# Antibody substitutions at a helix and acidic loop of a Bacteroidales protein

A surface that mixes hydrocarbon with charge poses a chemical problem: a binder must cover the nonpolar patches without stripping water from charged groups that it cannot pair. The site considered here, a helix of mixed character with a neighbouring strand and acidic loop, is such a surface. It belongs to a polymerase nucleotidyl transferase domain-containing protein from Bacteroidales, and the sequence shown may be a single domain.

Target sequence: MRRPDIIRKIAETMHHIAPTAKTVLYGSEARGEARPDSDIDLLILLEDSEQPFEERELEIVRQLYKVELDSGVIISPHIVLRCLWEKVSTPFSINIQKEGITL

Starting antibody Fv: VH: EVQLVESGPALVKPTQTLTLTCSFSGFSLSTIFVGVSWIRQPPGKALEWLALIVNLGYDDYITYSSSLKTRLTISKDTSKSQVVLTMTNMDPVDTATYYCARGQKLEGGTRGVFDLWGRGTLVTVSS VL: QPVLTQPPSASGTPGQRVTISCSGSSSNIEALRISWYQQVPGTAPKLLIYGNTNRLSGVPDRFSGSKSATSASLAISGLQSEDEADYYCAAPEPGSNGKTVFGGGTKLTVL

The predicted pose of the binder on its target:
């Protein structure tokens, strides 16, 4: 990780607003190759809930955008239900399993 | 048609408080992640950013120029499609064209990006 | 406090490629996402480029942006008389998101 302070802030935010979610750092930051202006790429796996997915997604996007505004670093969340993610086997999902860092 | 229009006094005396209104149409600040900034430009000089307000849904994100923060207040009235800037203790060096500009999220985030500008309004500060 | 430095002027003839530079006061522009604005005299600025290289929809492809570790550049190929304007770079202030710093501006003259 090249930018550990912002990663820590993201982890704190996610633990506060979505404690049951699994947040996985991937991409250049996870590989240790991030440029100072690189996006921070996040996979966010949500558990099933009676609360609509769209409402849960919007709250996460809102709070991460606040972190983005405070820090100056672009945060790119990919939010999906865990059960749907576990059915996926693409080059993308394989790369995250290989290089991802759970926050 | 999407537009912003600045309004306020053309002439202000030193020490007075300036109030500027940005009236907009064709978009809404009730849309999440849409924001408005104020930027000024003294005659013949560079652009200077002043303040930002962004809708985050149930609250707003507000920030100000570090050098001017004690003199600035930004607020919105979504029902009137307006954003208001107040600047206290005006001085002749504050003579400038004042712009409001929309910022919205582009490619996952909007930072320092103003995709739509008003025409500007000249404010002269003179005794 | 970061300052974005631009040359005060640039010039070219129709058909030329012109490049306008933008550099940081502490020589570390590397962490910044640069945007570029065109201001025709007597008008409001217009966004051309954001995120270092992304052209806003409707901006001609002869405008391009680039960024290195030490500077950002706006390039205008196939220069036209209507390109005569002031050009500003802008970036977020480091460590204070939502805040923006503008460069001093470059007056482009088309000869």

All structures and binding effects described here are computational predictions, not experimental results. The prefixes H: and L: mark the binder's heavy and light chains, and unprefixed residues belong to the target. Numbering is sequential along each chain.

At the start, the heavy chain lies along the helix from Leu58 to Asp70, while the light chain meets the loop from Pro36 to Asp39 and reaches Leu69 and Ile74. Each design is built on the best design so far and compared with it.

## Design 1: L:Ala31→Ser and L:Arg33→Pro

With L:Ala31→Ser and L:Arg33→Pro in CDR-L1, the antibody is predicted to bind worse. L:Arg33 forms a salt bridge with Asp39, hydrogen-bonds to the Asp37 backbone and rests against Ile74, whereas proline only grazes Gly72. L:Ser31 keeps the alanine's contact with Pro36. Losing a cation beside the acidic loop is the likelier cause, although neither substitution is tested alone. The starting design stays.

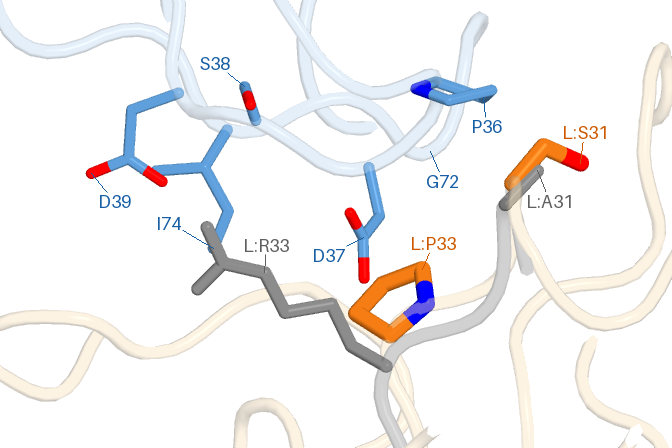
L:Ala31→Ser and L:Arg33→Pro near Pro36, Asp37, Asp39 and Ile74, with old side chains in gray, new ones in orange and target residues in blue. The close-ups each come from a single predicted structure, whose polar contacts are dashed; a bond that most other predictions lack is treated as absent in the text.

## Design 2: H:Leu56→Ile and H:Gly108→Arg

The pair H:Leu56→Ile and H:Gly108→Arg is predicted to bind far worse. In CDR-H2, H:Leu56 lies against Arg62, Tyr65 and Lys66 and makes a backbone hydrogen bond to Arg62; H:Gly108, in CDR-H3, has no consistent target contact. The new complex cannot be modelled reliably, so its contacts offer no explanation. Branching near the backbone at one position or lost glycine flexibility at the other could be responsible. Both are discarded.

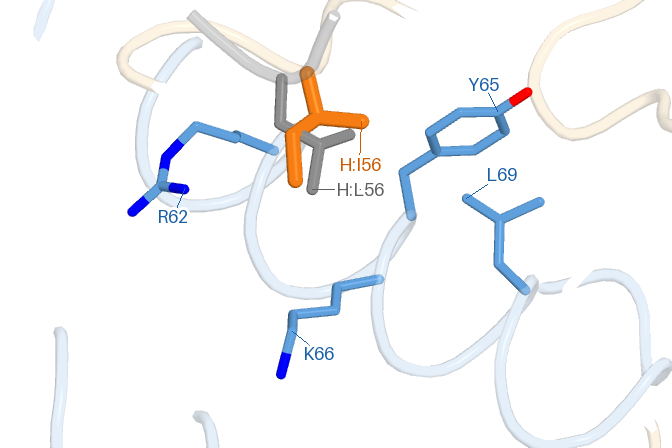
H:Leu56→Ile with Arg62, Tyr65, Lys66 and Leu69.

## Design 3: H:Gly112→Pro

H:Gly112→Pro is predicted to bind about as well as the starting design. This CDR-H3 glycine makes no lasting contact, while proline reaches Leu69. The loop appears to tolerate the ring, but the added nonpolar contact brings no evident benefit, and glycine remains.

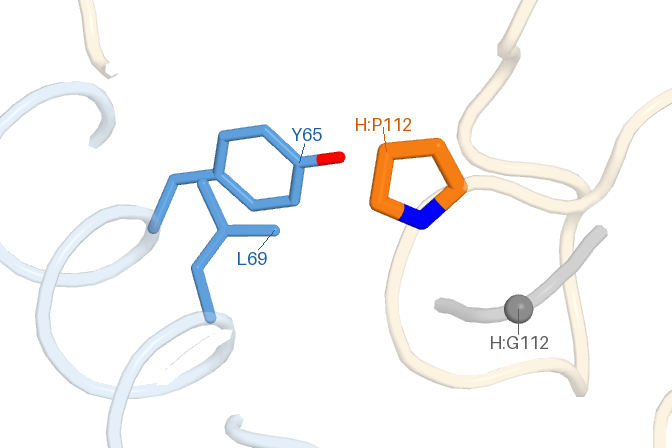
H:Gly112→Pro with Tyr65 and Leu69, the old binder superimposed on the new pose.

## Design 4: H:Tyr58→Phe and H:Arg111→Pro

Combining H:Tyr58→Phe with H:Arg111→Pro gives a design predicted to bind better. In CDR-H3, H:Arg111 only brushes Ser71 and Gly72, whereas proline settles against Tyr65, Glu68 and Leu69. In CDR-H2, H:Phe58 stays against Arg62 but gives up the tyrosine's hydrogen bonds to Glu59 and Gln63. Elsewhere, H:Lys105 gains contact with Glu68, and L:Pro92 with Gly72.

A compact, rigid ring plausibly suits the exposed hydrocarbon of Tyr65 and Leu69, though the credit cannot be divided between the substitutions. Both are carried forward.

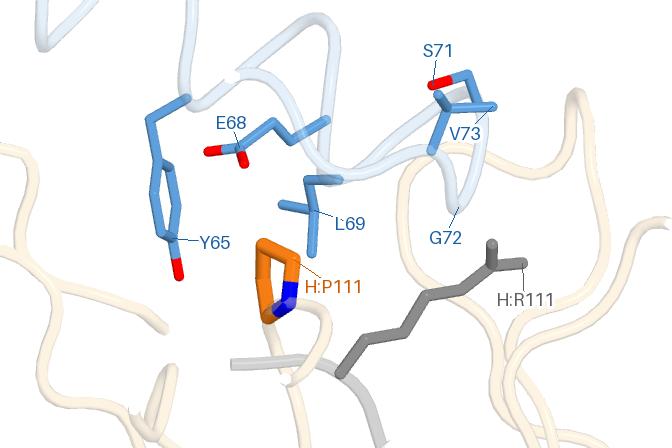
H:Arg111→Pro with Tyr65, Glu68, Leu69, Ser71 and Gly72.

## Design 5: H:Leu56→Ser

H:Leu56→Ser is predicted to bind worse. Of the leucine's partners Arg62, Tyr65 and Lys66, serine keeps only Tyr65. The backbone hydrogen bond to Arg62 passes to H:Gly57, and other new contacts form, but H:Phe33 loses Arg62 and both H:Lys105 and H:Pro111 lose Glu68. A small polar residue probably cannot replace leucine against the hydrocarbon stems of arginine and lysine. Leucine is retained.

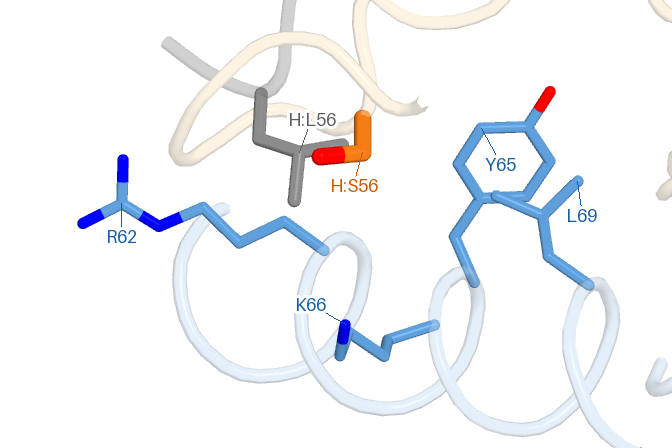
H:Leu56→Ser with Arg62, Tyr65, Lys66 and Leu69.

## Design 6: H:Phe33→Tyr

After H:Phe33→Tyr in CDR-H1, the antibody is predicted to bind better. Phenylalanine contacts Val61, Arg62 and Tyr65, and tyrosine keeps Val61 and Tyr65. H:Ile32 now reaches Val61 and H:Val54 reaches Leu69, while H:Leu56 loses its backbone hydrogen bond to Arg62. The added hydroxyl has no identified hydrogen-bond partner on the target, so it may act indirectly, by seating neighbouring nonpolar residues against the helix. This becomes the best design so far.

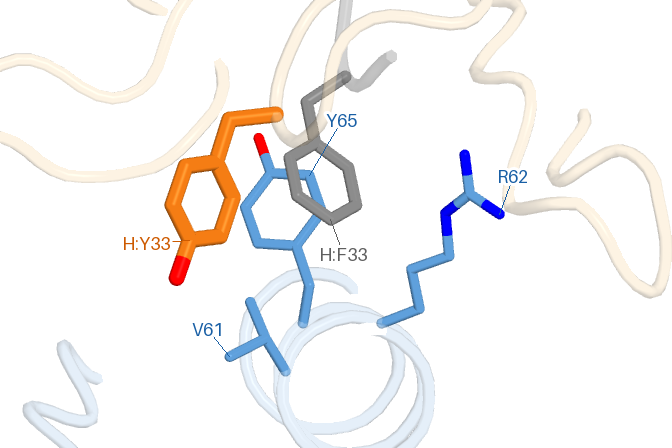
H:Phe33→Tyr with Val61, Arg62 and Tyr65.

## Design 7: H:Ile32→Pro

The substitution H:Ile32→Pro is predicted to bind worse. This CDR-H1 isoleucine covers Leu58, Val61 and Arg62, whereas proline holds no stable contact. H:Tyr33 and H:Leu56 gain interactions with Arg62, but H:Val54 loses Leu69, H:Tyr61 loses its packing against Asp70, and H:Lys105 loses Tyr65. Proline seems too short for this nonpolar patch and may also reshape the loop. Isoleucine stays.

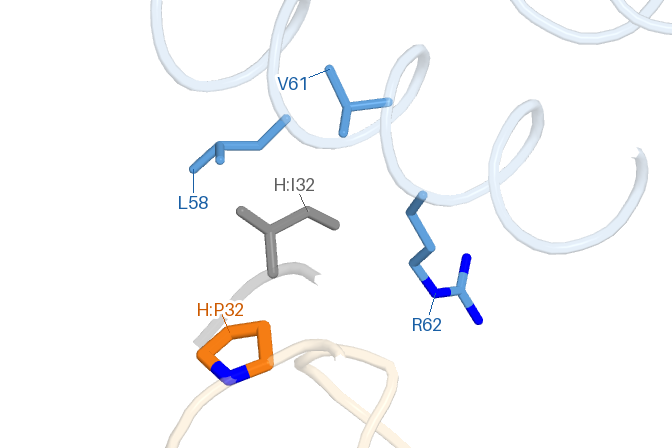
H:Ile32→Pro with Leu58, Val61 and Arg62.

## Design 8: L:Ala31→Gly and L:Ser96→Gly

Together, L:Ala31→Gly and L:Ser96→Gly are predicted to bind far worse. The alanine's contact with Pro36 dwindles to a slight touch. In CDR-L3, L:Ser96 only skims the stretch from Leu69 to Gly72, and glycine skims Asp70 alone. On the heavy chain, H:Leu56 gains Tyr65, but H:Ile32 loses Val61, H:Val54 loses Leu69 and H:Lys105 loses Tyr65. The local changes look small for so large an effect, and added flexibility in both loops may contribute. Neither glycine is kept.

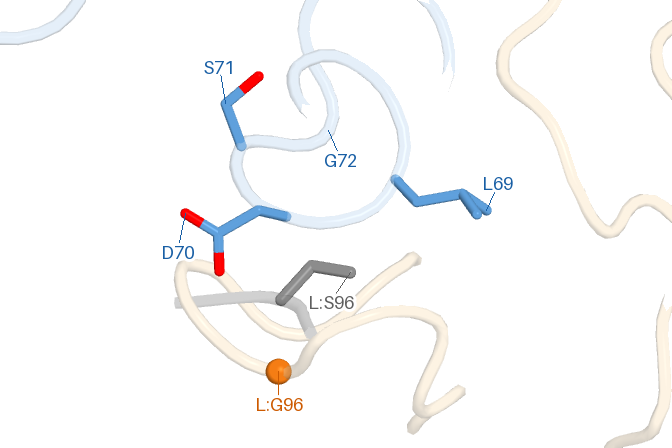
L:Ser96→Gly with Leu69, Asp70, Ser71 and Gly72.

## Design 9: H:Val54→Thr and H:Pro111→Gly

A design carrying H:Val54→Thr and H:Pro111→Gly is predicted to bind worse. The CDR-H2 valine and the proline both press against Tyr65 and Leu69, with proline also meeting Glu68. Their replacements make only glancing contact with Tyr65 and Leu69, and H:Ile32 loses Leu58. Threonine trades a methyl for a hydroxyl and glycine removes the ring, so either could weaken the nonpolar cover of this patch. Both are rejected.

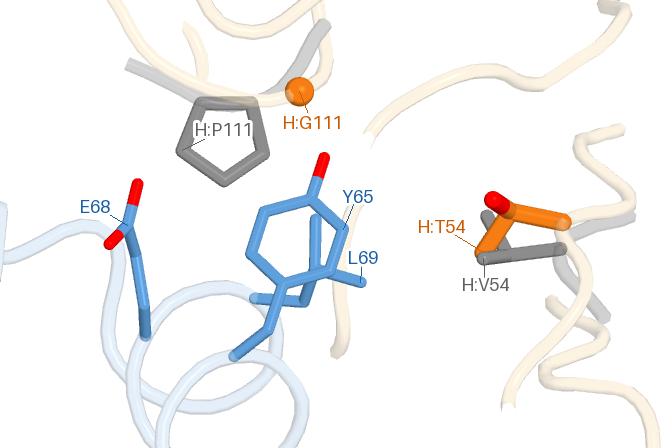
H:Val54→Thr and H:Pro111→Gly with Tyr65, Glu68 and Leu69.

## Design 10: L:Leu32→Ile

For L:Leu32→Ile, predicted binding is essentially unchanged. Both isomers sit at the edge of the interface in CDR-L1 and scarcely meet Asp37, which may be why their shape matters little. Leucine remains.

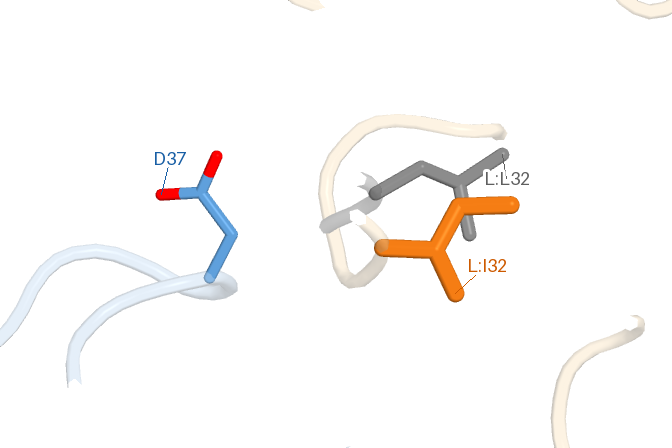
L:Leu32→Ile with Asp37.

## Design 11: H:Tyr33→Phe and H:Val54→Gln

With H:Tyr33→Phe and H:Val54→Gln, the antibody is predicted to bind far worse. Phenylalanine adds Arg62 to the tyrosine's contacts with Val61 and Tyr65. Glutamine hydrogen-bonds to Tyr65 and lies against it, but gives up the valine's contact with Leu69. H:Leu56 and L:Gly95 gain backbone hydrogen bonds to Arg62 and Asp70, respectively, while H:Ile32 loses Val61 and H:Tyr61 loses Asp70, hydrogen bond included.

Reversing the substitution of design 6 probably accounts for part of the decline, and a polar amide beside Leu69 may add to it. Neither is carried forward.

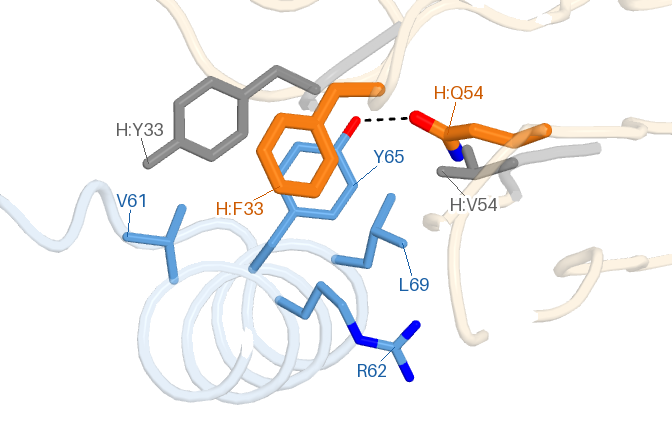
H:Tyr33→Phe and H:Val54→Gln with Val61, Arg62, Tyr65 and Leu69.

## Design 12: L:Asn97→Ser

L:Asn97→Ser is predicted to bind neither better nor worse. Both small polar residues only brush Leu69 and Asp70 from CDR-L3, so the exchange appears to disturb little. Asparagine is kept.

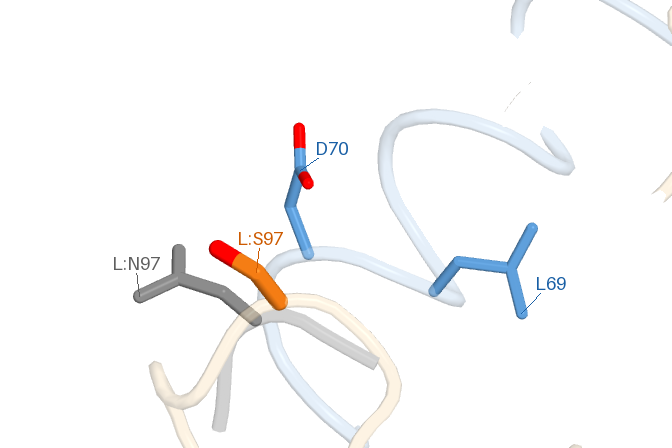
L:Asn97→Ser with Leu69 and Asp70.

## Design 13: H:Thr110→Gln

Introducing H:Thr110→Gln in CDR-H3 yields a design predicted to bind better. Threonine rests against Ile74, whereas glutamine hardly reaches it, and H:Val54 loses contact with Leu69. These contacts do not explain the gain. Removing a β-branched residue next to H:Pro111 might ease the loop's conformation, but this is conjecture. Glutamine joins the best design so far.

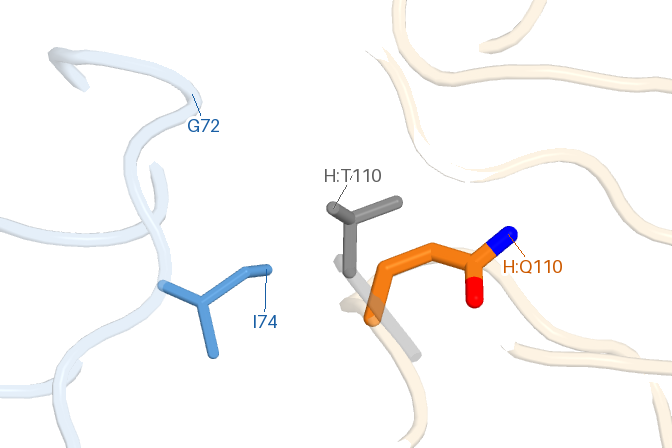
H:Thr110→Gln with Gly72 and Ile74.

## Design 14: L:Gly95→Arg

L:Gly95→Arg leaves predicted binding about the same. The CDR-L3 glycine lies at the fringe of Asp70 and Ser71, and arginine adds only a faint contact with Gly72. No salt bridge forms with Asp70, suggesting that a nearby opposite charge is not enough by itself. Glycine stays.

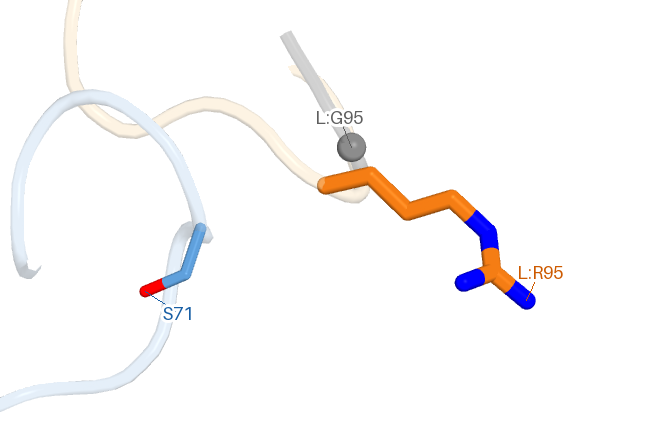
L:Gly95→Arg with Ser71.

## Design 15: H:Tyr33→Phe

On its own, H:Tyr33→Phe is predicted to bind worse. The ring again gains Arg62 alongside Val61 and Tyr65, and H:Pro111 and L:Pro92 reach Gly72. However, H:Ser30 loses a backbone hydrogen bond to Arg62, H:Ile32 loses Val61 and H:Val54 loses Tyr65. This agrees with design 6 and supports the inference that tyrosine helps to position its neighbours. Tyrosine is retained.

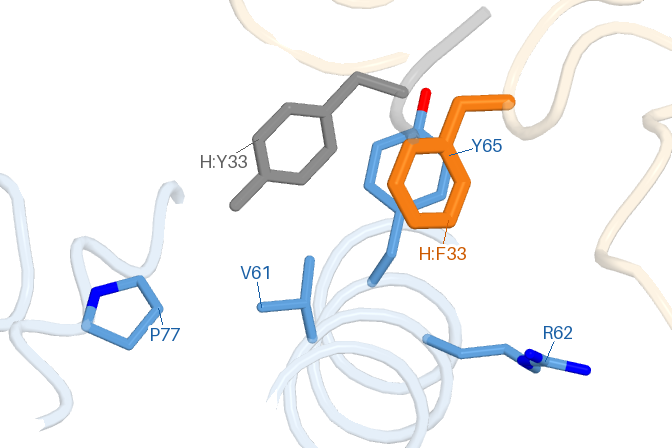
H:Tyr33→Phe with Val61, Arg62, Tyr65 and Pro77.

## Design 16: H:Leu56→Thr

The H:Leu56→Thr design is predicted to bind worse. Both residues contact Lys66, and there are gains elsewhere: H:Asp59 forms a salt bridge with Lys66, H:Gln110 meets Ile74, and L:Asn97 hydrogen-bonds to the Val73 backbone. The contacts therefore do not account for the result. Serine, threonine and isoleucine (the last in a pair) all fare worse, which suggests that leucine's particular shape matters as well as its nonpolar character. Leucine stays.

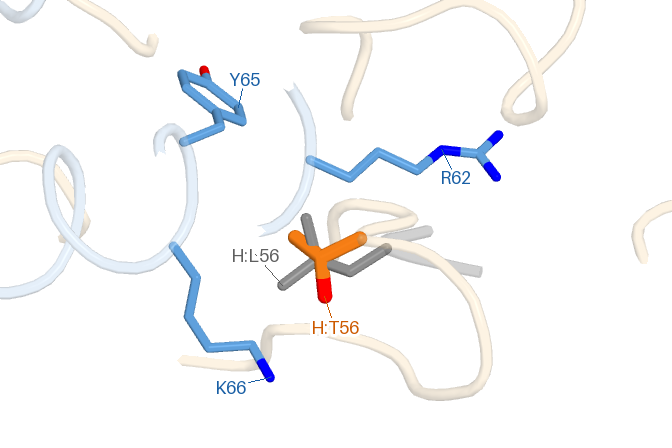
H:Leu56→Thr with Arg62, Tyr65 and Lys66.

## The resulting antibody

Design 13 is the best overall and is predicted to bind far better than the start, with a confidently modelled interface. It carries H:Phe33→Tyr, H:Tyr58→Phe, H:Thr110→Gln and H:Arg111→Pro, and its light chain is unchanged.

Final sequence: VH: EVQLVESGPALVKPTQTLTLTCSFSGFSLSTIYVGVSWIRQPPGKALEWLALIVNLGFDDYITYSSSLKTRLTISKDTSKSQVVLTMTNMDPVDTATYYCARGQKLEGGQPGVFDLWGRGTLVTVSS VL: QPVLTQPPSASGTPGQRVTISCSGSSSNIEALRISWYQQVPGTAPKLLIYGNTNRLSGVPDRFSGSKSATSASLAISGLQSEDEADYYCAAPEPGSNGKTVFGGGTKLTVL

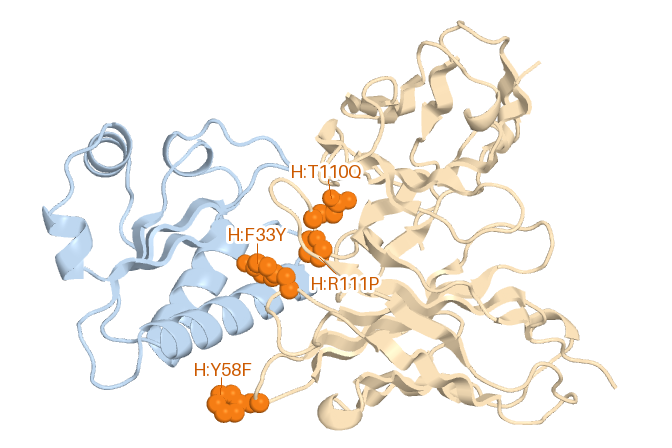
The whole final complex, with the target in pale blue, the binder in pale orange and side chains that differ from the start as orange spheres.

## What this target wants from a binder

Along the helix, the predictions favor well-fitted nonpolar and aromatic side chains. H:Ile32 covers Val61 and Arg62, H:Tyr33 covers Val61 and Tyr65, and H:Leu56 lies against Lys66. H:Val54 meets Tyr65, and H:Pro111 spans Tyr65, Glu68 and Leu69. Tyrosine is preferred to phenylalanine at H:33 and glutamine to threonine at H:110, while the support for H:Val54, H:Phe58 and H:Pro111 comes from paired substitutions.

Around these residues, the modelled interface pairs the target's acids with cations and hydrogen-bond donors. H:Lys105 forms a salt bridge with Glu68, and H:Tyr61 hydrogen-bonds to Asp70. At the loop, L:Arg33 pairs with Asp39, L:Asn52 and L:Lys67 engage Asp37, and L:Ala31 sits against Pro36. Backbone hydrogen bonds link H:Ser30 to Arg62 and L:Gly98 to Leu69.

The predictions disfavor small polar residues at H:56 and proline at H:32. With less certainty, because these changes come in pairs, they also disfavor polar residues at H:54, loss of L:Arg33, and glycine at H:111, L:31 or L:96. The substitutions tried at H:112, L:32, L:95 and L:97 make little predicted difference, and an added contact does not by itself signal better predicted binding.